Fitting a minibinder to a Faecalibacterium deacetylase

An exposed protein backbone needs hydrogen-bond partners, while the oily side chains beside it need shelter from water. A binder had to meet both demands at this site on O-acetyl-ADP-ribose deacetylase from Faecalibacterium. The starting design, 68 residues long, laid a strand between two target strands and set two helices alongside. All structures and outcomes here are a model's predictions, plausible but untested.

Target sequence: MPFLMIRNDITKVAADAIVNPANRNLLQGSGTSRAIYQAAGEQELTASCEAIGRCDLGRAVCTPAFGLPVKYIFHAVCPAWHGGGFGEAEQLAGAYHSALELAAEYHCESVAFPLLSSGNYG

Starting binder: MSERIERIARELEEALEALADRRLELKARLGRPIHVTIVESPEDTGEAAVYLAERNREAVERLRRRLQ

Backbone model:
Amino acid sequence: MPFLMIRNDITKVAADAIVNPANRNLLQGSGTSRAIYQAAGEQELTASCEAIGRCDLGRAVCTPAFGLPVKYIFHAVCPAWHGGGFGEAEQLAGAYHSALELAAEYHCESVAFPLLSSGNYG
Amino acid sequence: MSERIERIARELEEALEALADRRLELKARLGRPIHVTIVESPEDTGEAAVYLAERNREAVERLRRRLQ
């Protein structure tokens, strides 16, 4: 049973859900978030996120995946990475936990998480 | 590698460990595992990004063995 790491474009991974590295306002970000929005359909995903509104740091919310080949997108609100030591690990773990709880709620067998490197935060 | 990058690597590993722990808890509750894949973007080519990916790959492999 897999718990593993692969190198691929997350918008092309086979899974029941993928995780978007989101912000509190559920607005399209850069990098991975931009790729997810572009592949899903920017207008549709933006409208769906607007309908939800906001999501607190360390939590996650679910939207349809629209044009992506998965069932759901879990928008996990992760901290802006300030070089560590500011509780980022705990907040990230909380967001991961929320995404896994959504996977259980939506009866997913698999979830793909982006490797949340600090490149955009430093 | 810089102290900042080393700290980020350690904290990402902690988050991955927490993810593995939550997967185990959910497996116990659900009676089945949720399969987790960590996805590294092929577009991340900087020295720090490569280092972090290597550190996280090692962590994921260690956690995978523990979960078996």

Each candidate carried substitutions in the parent, the best binder up to that point.

The first candidate combined L12Q in the first helix with N56S in the second. Leu12 had touched target Trp81, and Asn56 target Leu115. Computed binding went up, and this became the parent. Gln12 hydrogen-bonded to the backbone and side chain of target Ser117, which leucine's side chain cannot do, while Ser56 added contact with target Met5. Either could explain the gain.

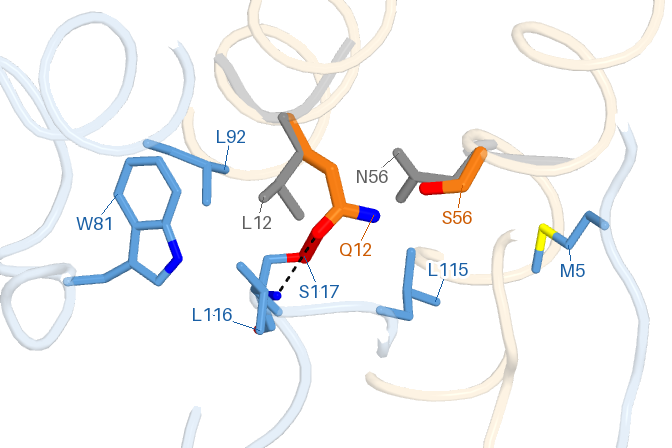
L12Q and N56S near target Met5, Trp81, Leu115 and Ser117, with old side chains gray, new ones orange and target residues blue. In every panel, a dashed line is a polar contact in that particular model; some don't hold up in repeat predictions, and the text doesn't count them.

P42N and S56R replaced a loop proline lying against target Arg7 and Asn8, and the serine beside target Met5 and Leu115. Computed binding went down sharply. Asn42 lost the Asn8 contact and a backbone hydrogen bond to Arg7. Arg56 kept the serine's partners, but binder Ile38 lost target Phe113 and Leu115, suggesting crowding.

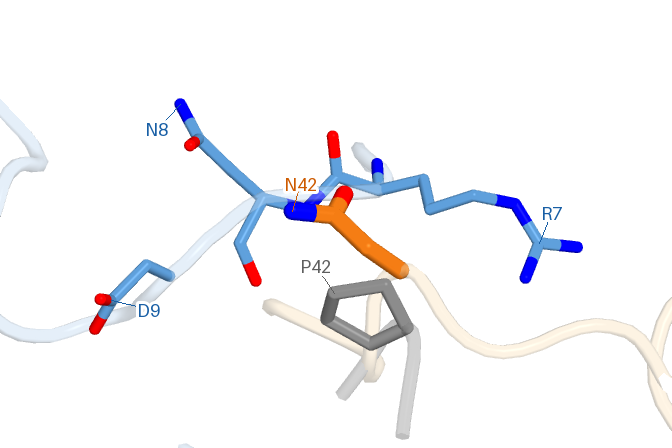
P42N beside target Arg7, Asn8 and Asp9.

R7Y and E11Q altered the first helix, where Arg7 had hydrogen-bonded to the backbone of target Gly83, and Glu11 to that of target Gly85, close to the like-charged target Glu88. Computed binding held about level. Tyr7 bonded to Glu88 and Gln11 to the backbone of target Ala89, perhaps an even exchange.

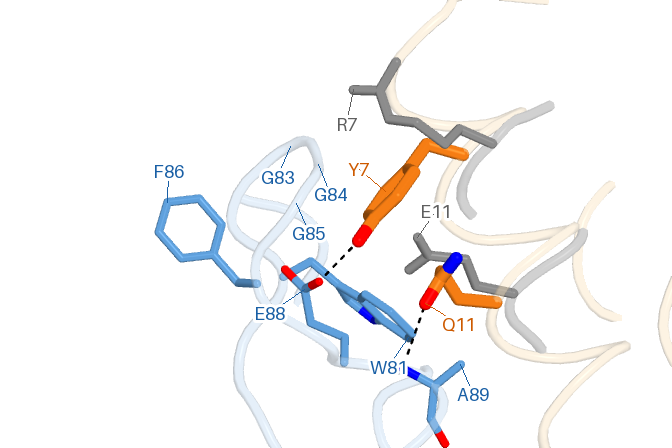
E11Q and R7Y near target Trp81, Gly83, Glu88 and Ala89.

The next candidate carried I5S, I34L, T37E and I38L. Ile5 had no steady partner, and loop residue Ile34 touched target Ala103, Ala104 and Ser110. In the strand, Thr37 touched target Leu4 and Ile6, and Ile38 target Met5, Phe113 and Leu115. Computed binding went down. Leu34 lost Ala104, Glu37 lost Leu4 and Ile6, and Leu38 traded Phe113 for target Phe3. Backbone pairing survived, pointing to poorer side-chain fit.

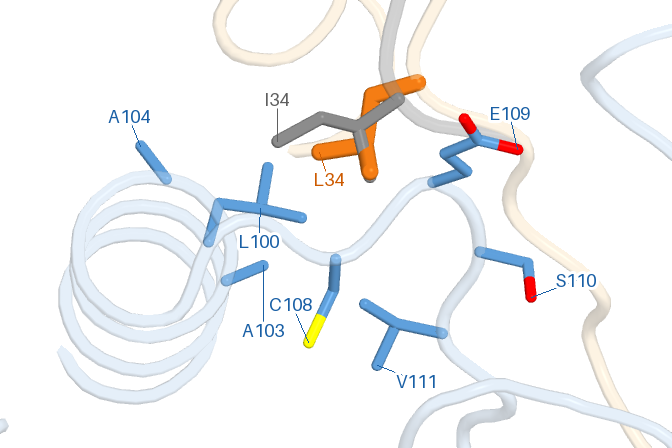
I34L near target Ala103, Ala104, Glu109 and Ser110.

R23K, L30A, E40K and V60A came together. Arg23 had touched target Met1 and Phe3, Leu30 target Ala104, and Val60 target Phe3, Leu4 and Met5; Glu40 formed a salt bridge with target Arg7. Computed binding went far down. Lys40 now faced a like charge, Lys23 touched only target Pro2, Ala30 touched nothing steadily, and Ala60 kept only Phe3. Repulsion and lost packing probably both contributed.

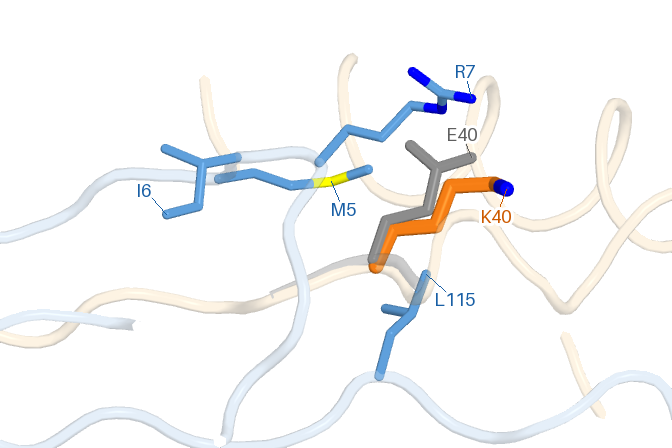
E40K beside target Met5, Ile6 and Arg7.

Another candidate joined R22N, T37V, L52F and L63W, whose original residues met target His97, Leu4 and Ile6, Tyr121, and Phe3, respectively. There was little change in computed binding. Asn22 preserved a hydrogen bond to His97, and Val37, shaped like threonine, retained Ile6 and the strand pairing. The larger aromatic side chains found no new partners.

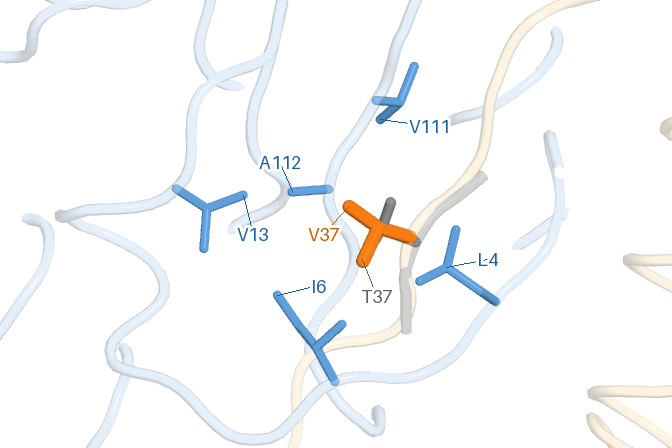
T37V near target Leu4, Ile6 and Ala112.

R7K, E11Q, L19K and R23Q all lay in the first helix. Arg7 and Glu11 had bonded to the target's glycine-rich loop, Leu19 sat among target Phe3, Tyr96, Leu100 and Phe113, and Arg23 touched target Met1 and Phe3. Down went computed binding. Lys7 and Gln11 largely let go, Gln23 shifted to target Pro2, and Lys19 lost Leu100. Placing a charge in that hydrophobic cluster was a plausible cost.

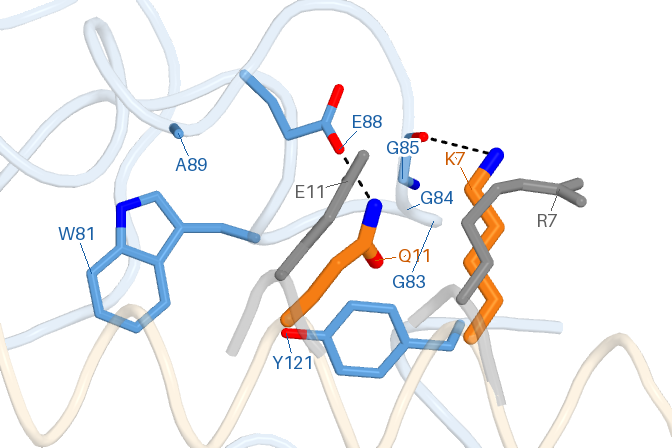
E11Q and R7K near target Trp81, Gly83, Gly85 and Glu88.

H35D and S41D introduced acids at either end of the strand. His35 had touched target Pro2 and Ser110, while Ser41 only grazed target Arg7 and Asn8. Computed binding stayed about the same. Asp35 kept those contacts and the backbone bonds to target Glu109 and Val111, and Asp41 remained peripheral. Neither position appeared demanding about its side chain.

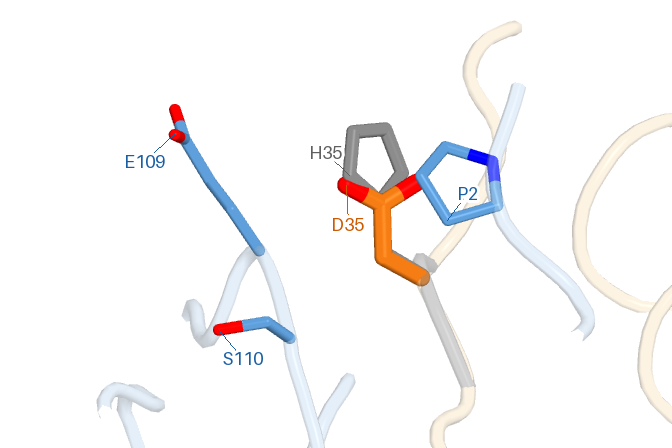
H35D beside target Pro2, Glu109 and Ser110.

R32V and I38R replaced a loop arginine bonded to the backbone of target Cys108 and the isoleucine against target Met5, Phe113 and Leu115. A large drop in computed binding followed. Val32 had no steady contact. Arg38 hydrogen-bonded to target Tyr96 but lost Phe113, and one bond probably could not repay putting a charge among nonpolar groups.

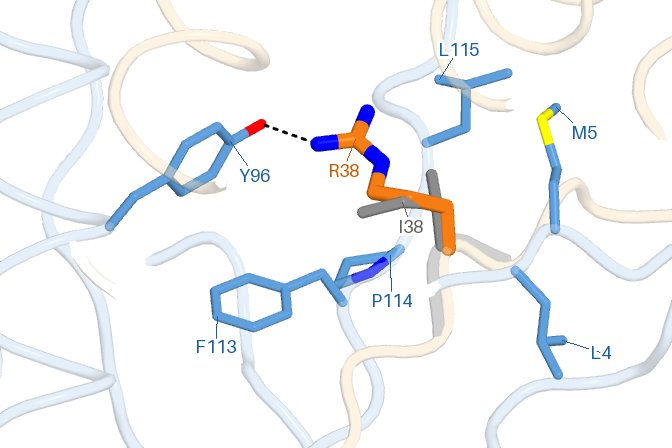
I38R among target Met5, Tyr96, Phe113 and Leu115.

R7K returned, paired with V36P. Arg7 had bonded to target Gly83, and Val36 made backbone hydrogen bonds with target Pro2 and Leu4. Computed binding went down. Lys7 merely brushed target Gly85. Pro36 still packed against target Phe3 and Phe113 but lost the Pro2 bond. Proline has no backbone NH to donate, which likely weakened the pairing.

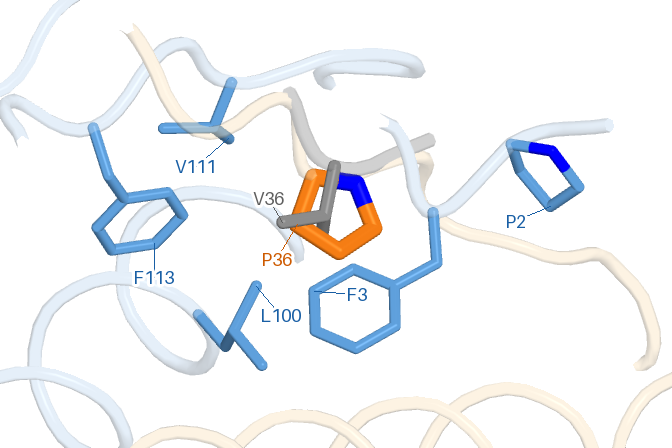
V36P near target Pro2, Phe3 and Phe113.

L19M and R32Y changed the leucine among target Phe3, Tyr96, Leu100 and Phe113, and the arginine bonded to target Cys108. This left computed binding essentially unchanged. Met19 kept all but Phe113, apparently an adequate hydrophobic replacement. Tyr32 rested on target Glu109, suggesting that the Cys108 bond was dispensable.

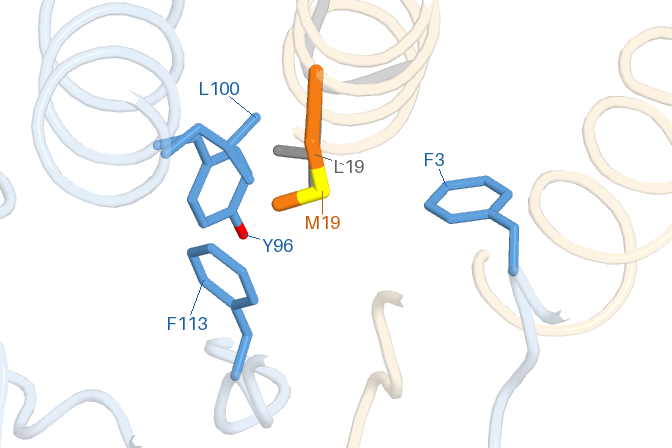
L19M among target Phe3, Tyr96, Leu100 and Phe113.

R23M and R64S replaced an arginine in each helix. Both had touched target Phe3, and Arg23 also target Met1. Computed binding went up, making this candidate the parent. Met23 spanned Phe3 and target Leu100, Ser64 still touched Phe3, and binder Ile38 reached it too. Removing charges around an aromatic ring may have helped, though neither substitution was tested alone.

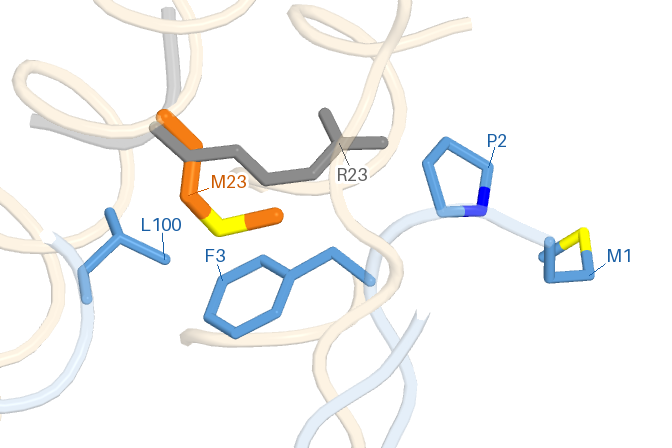
R23M near target Met1, Phe3 and Leu100.

E11A and L67V shortened two side chains. Glu11 had bonded to the backbone of target Gly85 and touched target Ala89, while Leu67 touched target Phe3. Computed binding scarcely moved. Ala11 packed against target Trp81 and Ala89, and Val67 retained Phe3. Relief from the nearby negative charge of target Glu88 may have offset the lost bond.

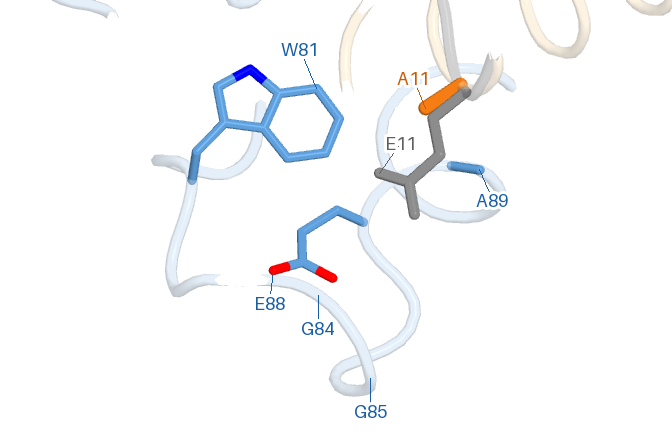
E11A near target Trp81, Gly85, Glu88 and Ala89.

M23R and S56N restored two starting residues. Met23 had touched target Phe3 and Leu100, and Ser56 target Met5 and Leu115. The pair sent computed binding down. Arg23 bonded to the backbone of target Met1 and Pro2 but lost Leu100, and Asn56 lost Met5. The new hydrogen bonds seemingly did not compensate for the packing given up.

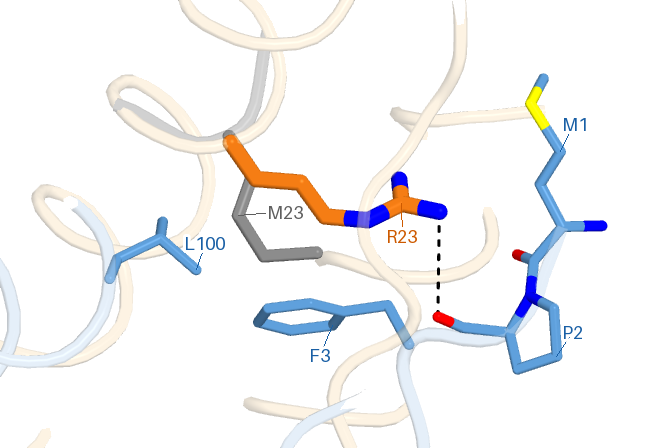
M23R near target Met1, Pro2, Phe3 and Leu100.

S41Q and V60E altered the serine grazing target Arg7 and Asn8 and the valine covering target Phe3, Leu4 and Met5. Computed binding went down. Gln41 made only glancing contacts. Glu60 bonded to the Met5 backbone but lost Phe3 and Leu4, as expected if this spot preferred a nonpolar side chain.

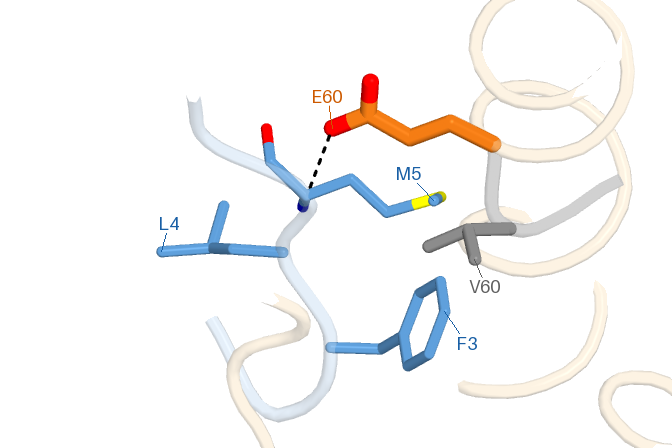
V60E beside target Phe3, Leu4 and Met5.

L19Y and E40L replaced a leucine now touching target Phe3 and Tyr96, and the glutamate against target Met5 and Arg7. For this candidate, computed binding went steeply down. Tyr19 added target Leu100 and Phe113, and Leu40 kept its neighbors and backbone bonds, so these contacts explained little. Binder Met23 and Leu26 each lost a partner, hinting at crowding by tyrosine, and losing an acid beside Arg7 may also have hurt.

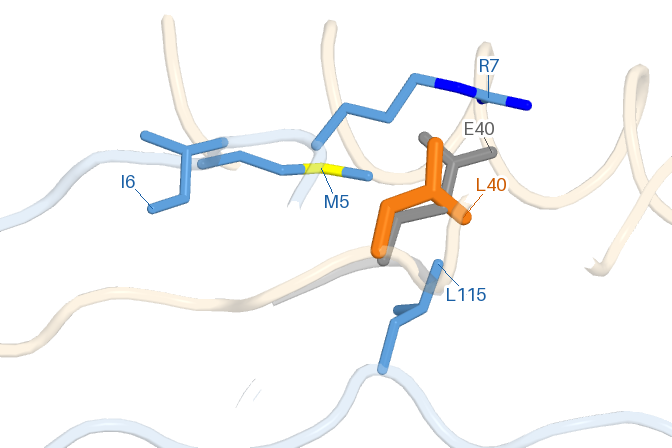
E40L beside target Met5, Ile6 and Arg7.

R7G, E14F, L16F and S41N were tried together. Arg7 had contacted target Gly83 and Gly84, Glu14 grazed target Ala89, Leu16 touched target Tyr96, and Ser41 brushed target Arg7 and Asn8. Computed binding went up, and the substitutions were kept. Phe14 covered target Ala89, Glu90 and Ala93, while Phe16 spanned Tyr96 and target Leu115. Gly7 had no steady contact and Asn41 stayed peripheral, but binder Arg4 and Glu11 gained hydrogen bonds to target Asn120 and Ser118, respectively. Added aromatic packing was a likely contributor, though credit could not be divided.

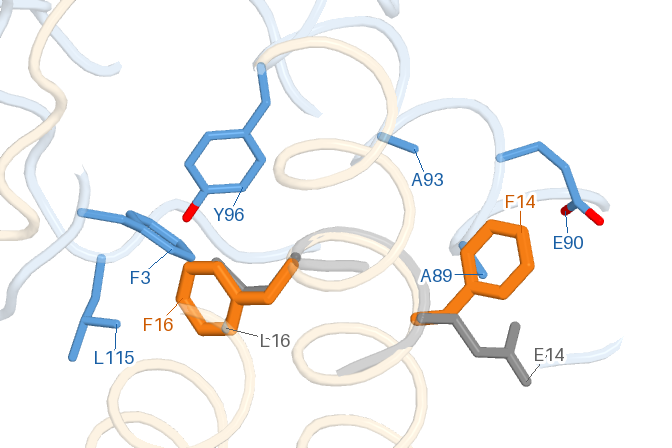
L16F and E14F near target Ala89, Glu90, Ala93, Tyr96 and Leu115.

That candidate was the best overall, with a confidently modelled interface and computed binding far above the start. It carried R7G, L12Q, E14F, L16F, R23M, S41N, N56S and R64S.

Final binder: MSERIEGIAREQEFAFEALADRMLELKARLGRPIHVTIVENPEDTGEAAVYLAERSREAVERLSRRLQ

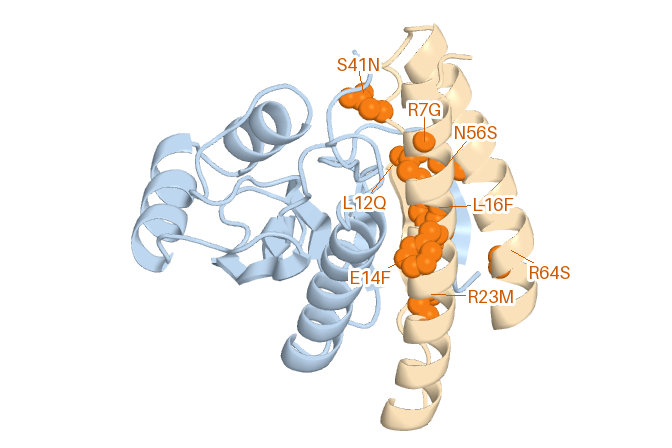
The whole final complex, with the target pale blue, the binder pale orange, and side chains that differ from the start as orange spheres.

Although substitutions were always tested in groups, the predictions favored a consistent pattern. Binder residues 35 to 40 carried the backbone pairing, with Val36 and Ile38 against target Phe3 and Phe113, threonine or valine at 37, an acid at 40 facing target Arg7, and proline at 42. Around the target's hydrophobic patch of Phe3, Met5, Tyr96, Leu100 and Leu115, they favored leucine or methionine at binder position 19, methionine at 23, small serine at 56 and valine at 60. Phenylalanines at 14 and 16 suited the neighboring target helix, and glutamine at 12 offered hydrogen bonds to the target loop around Leu116 and Ser117. The predictions argued against proline within the strand, charges at 19, 38 or 60, tyrosine at 19, arginine at 56, and giving up the acid at 40.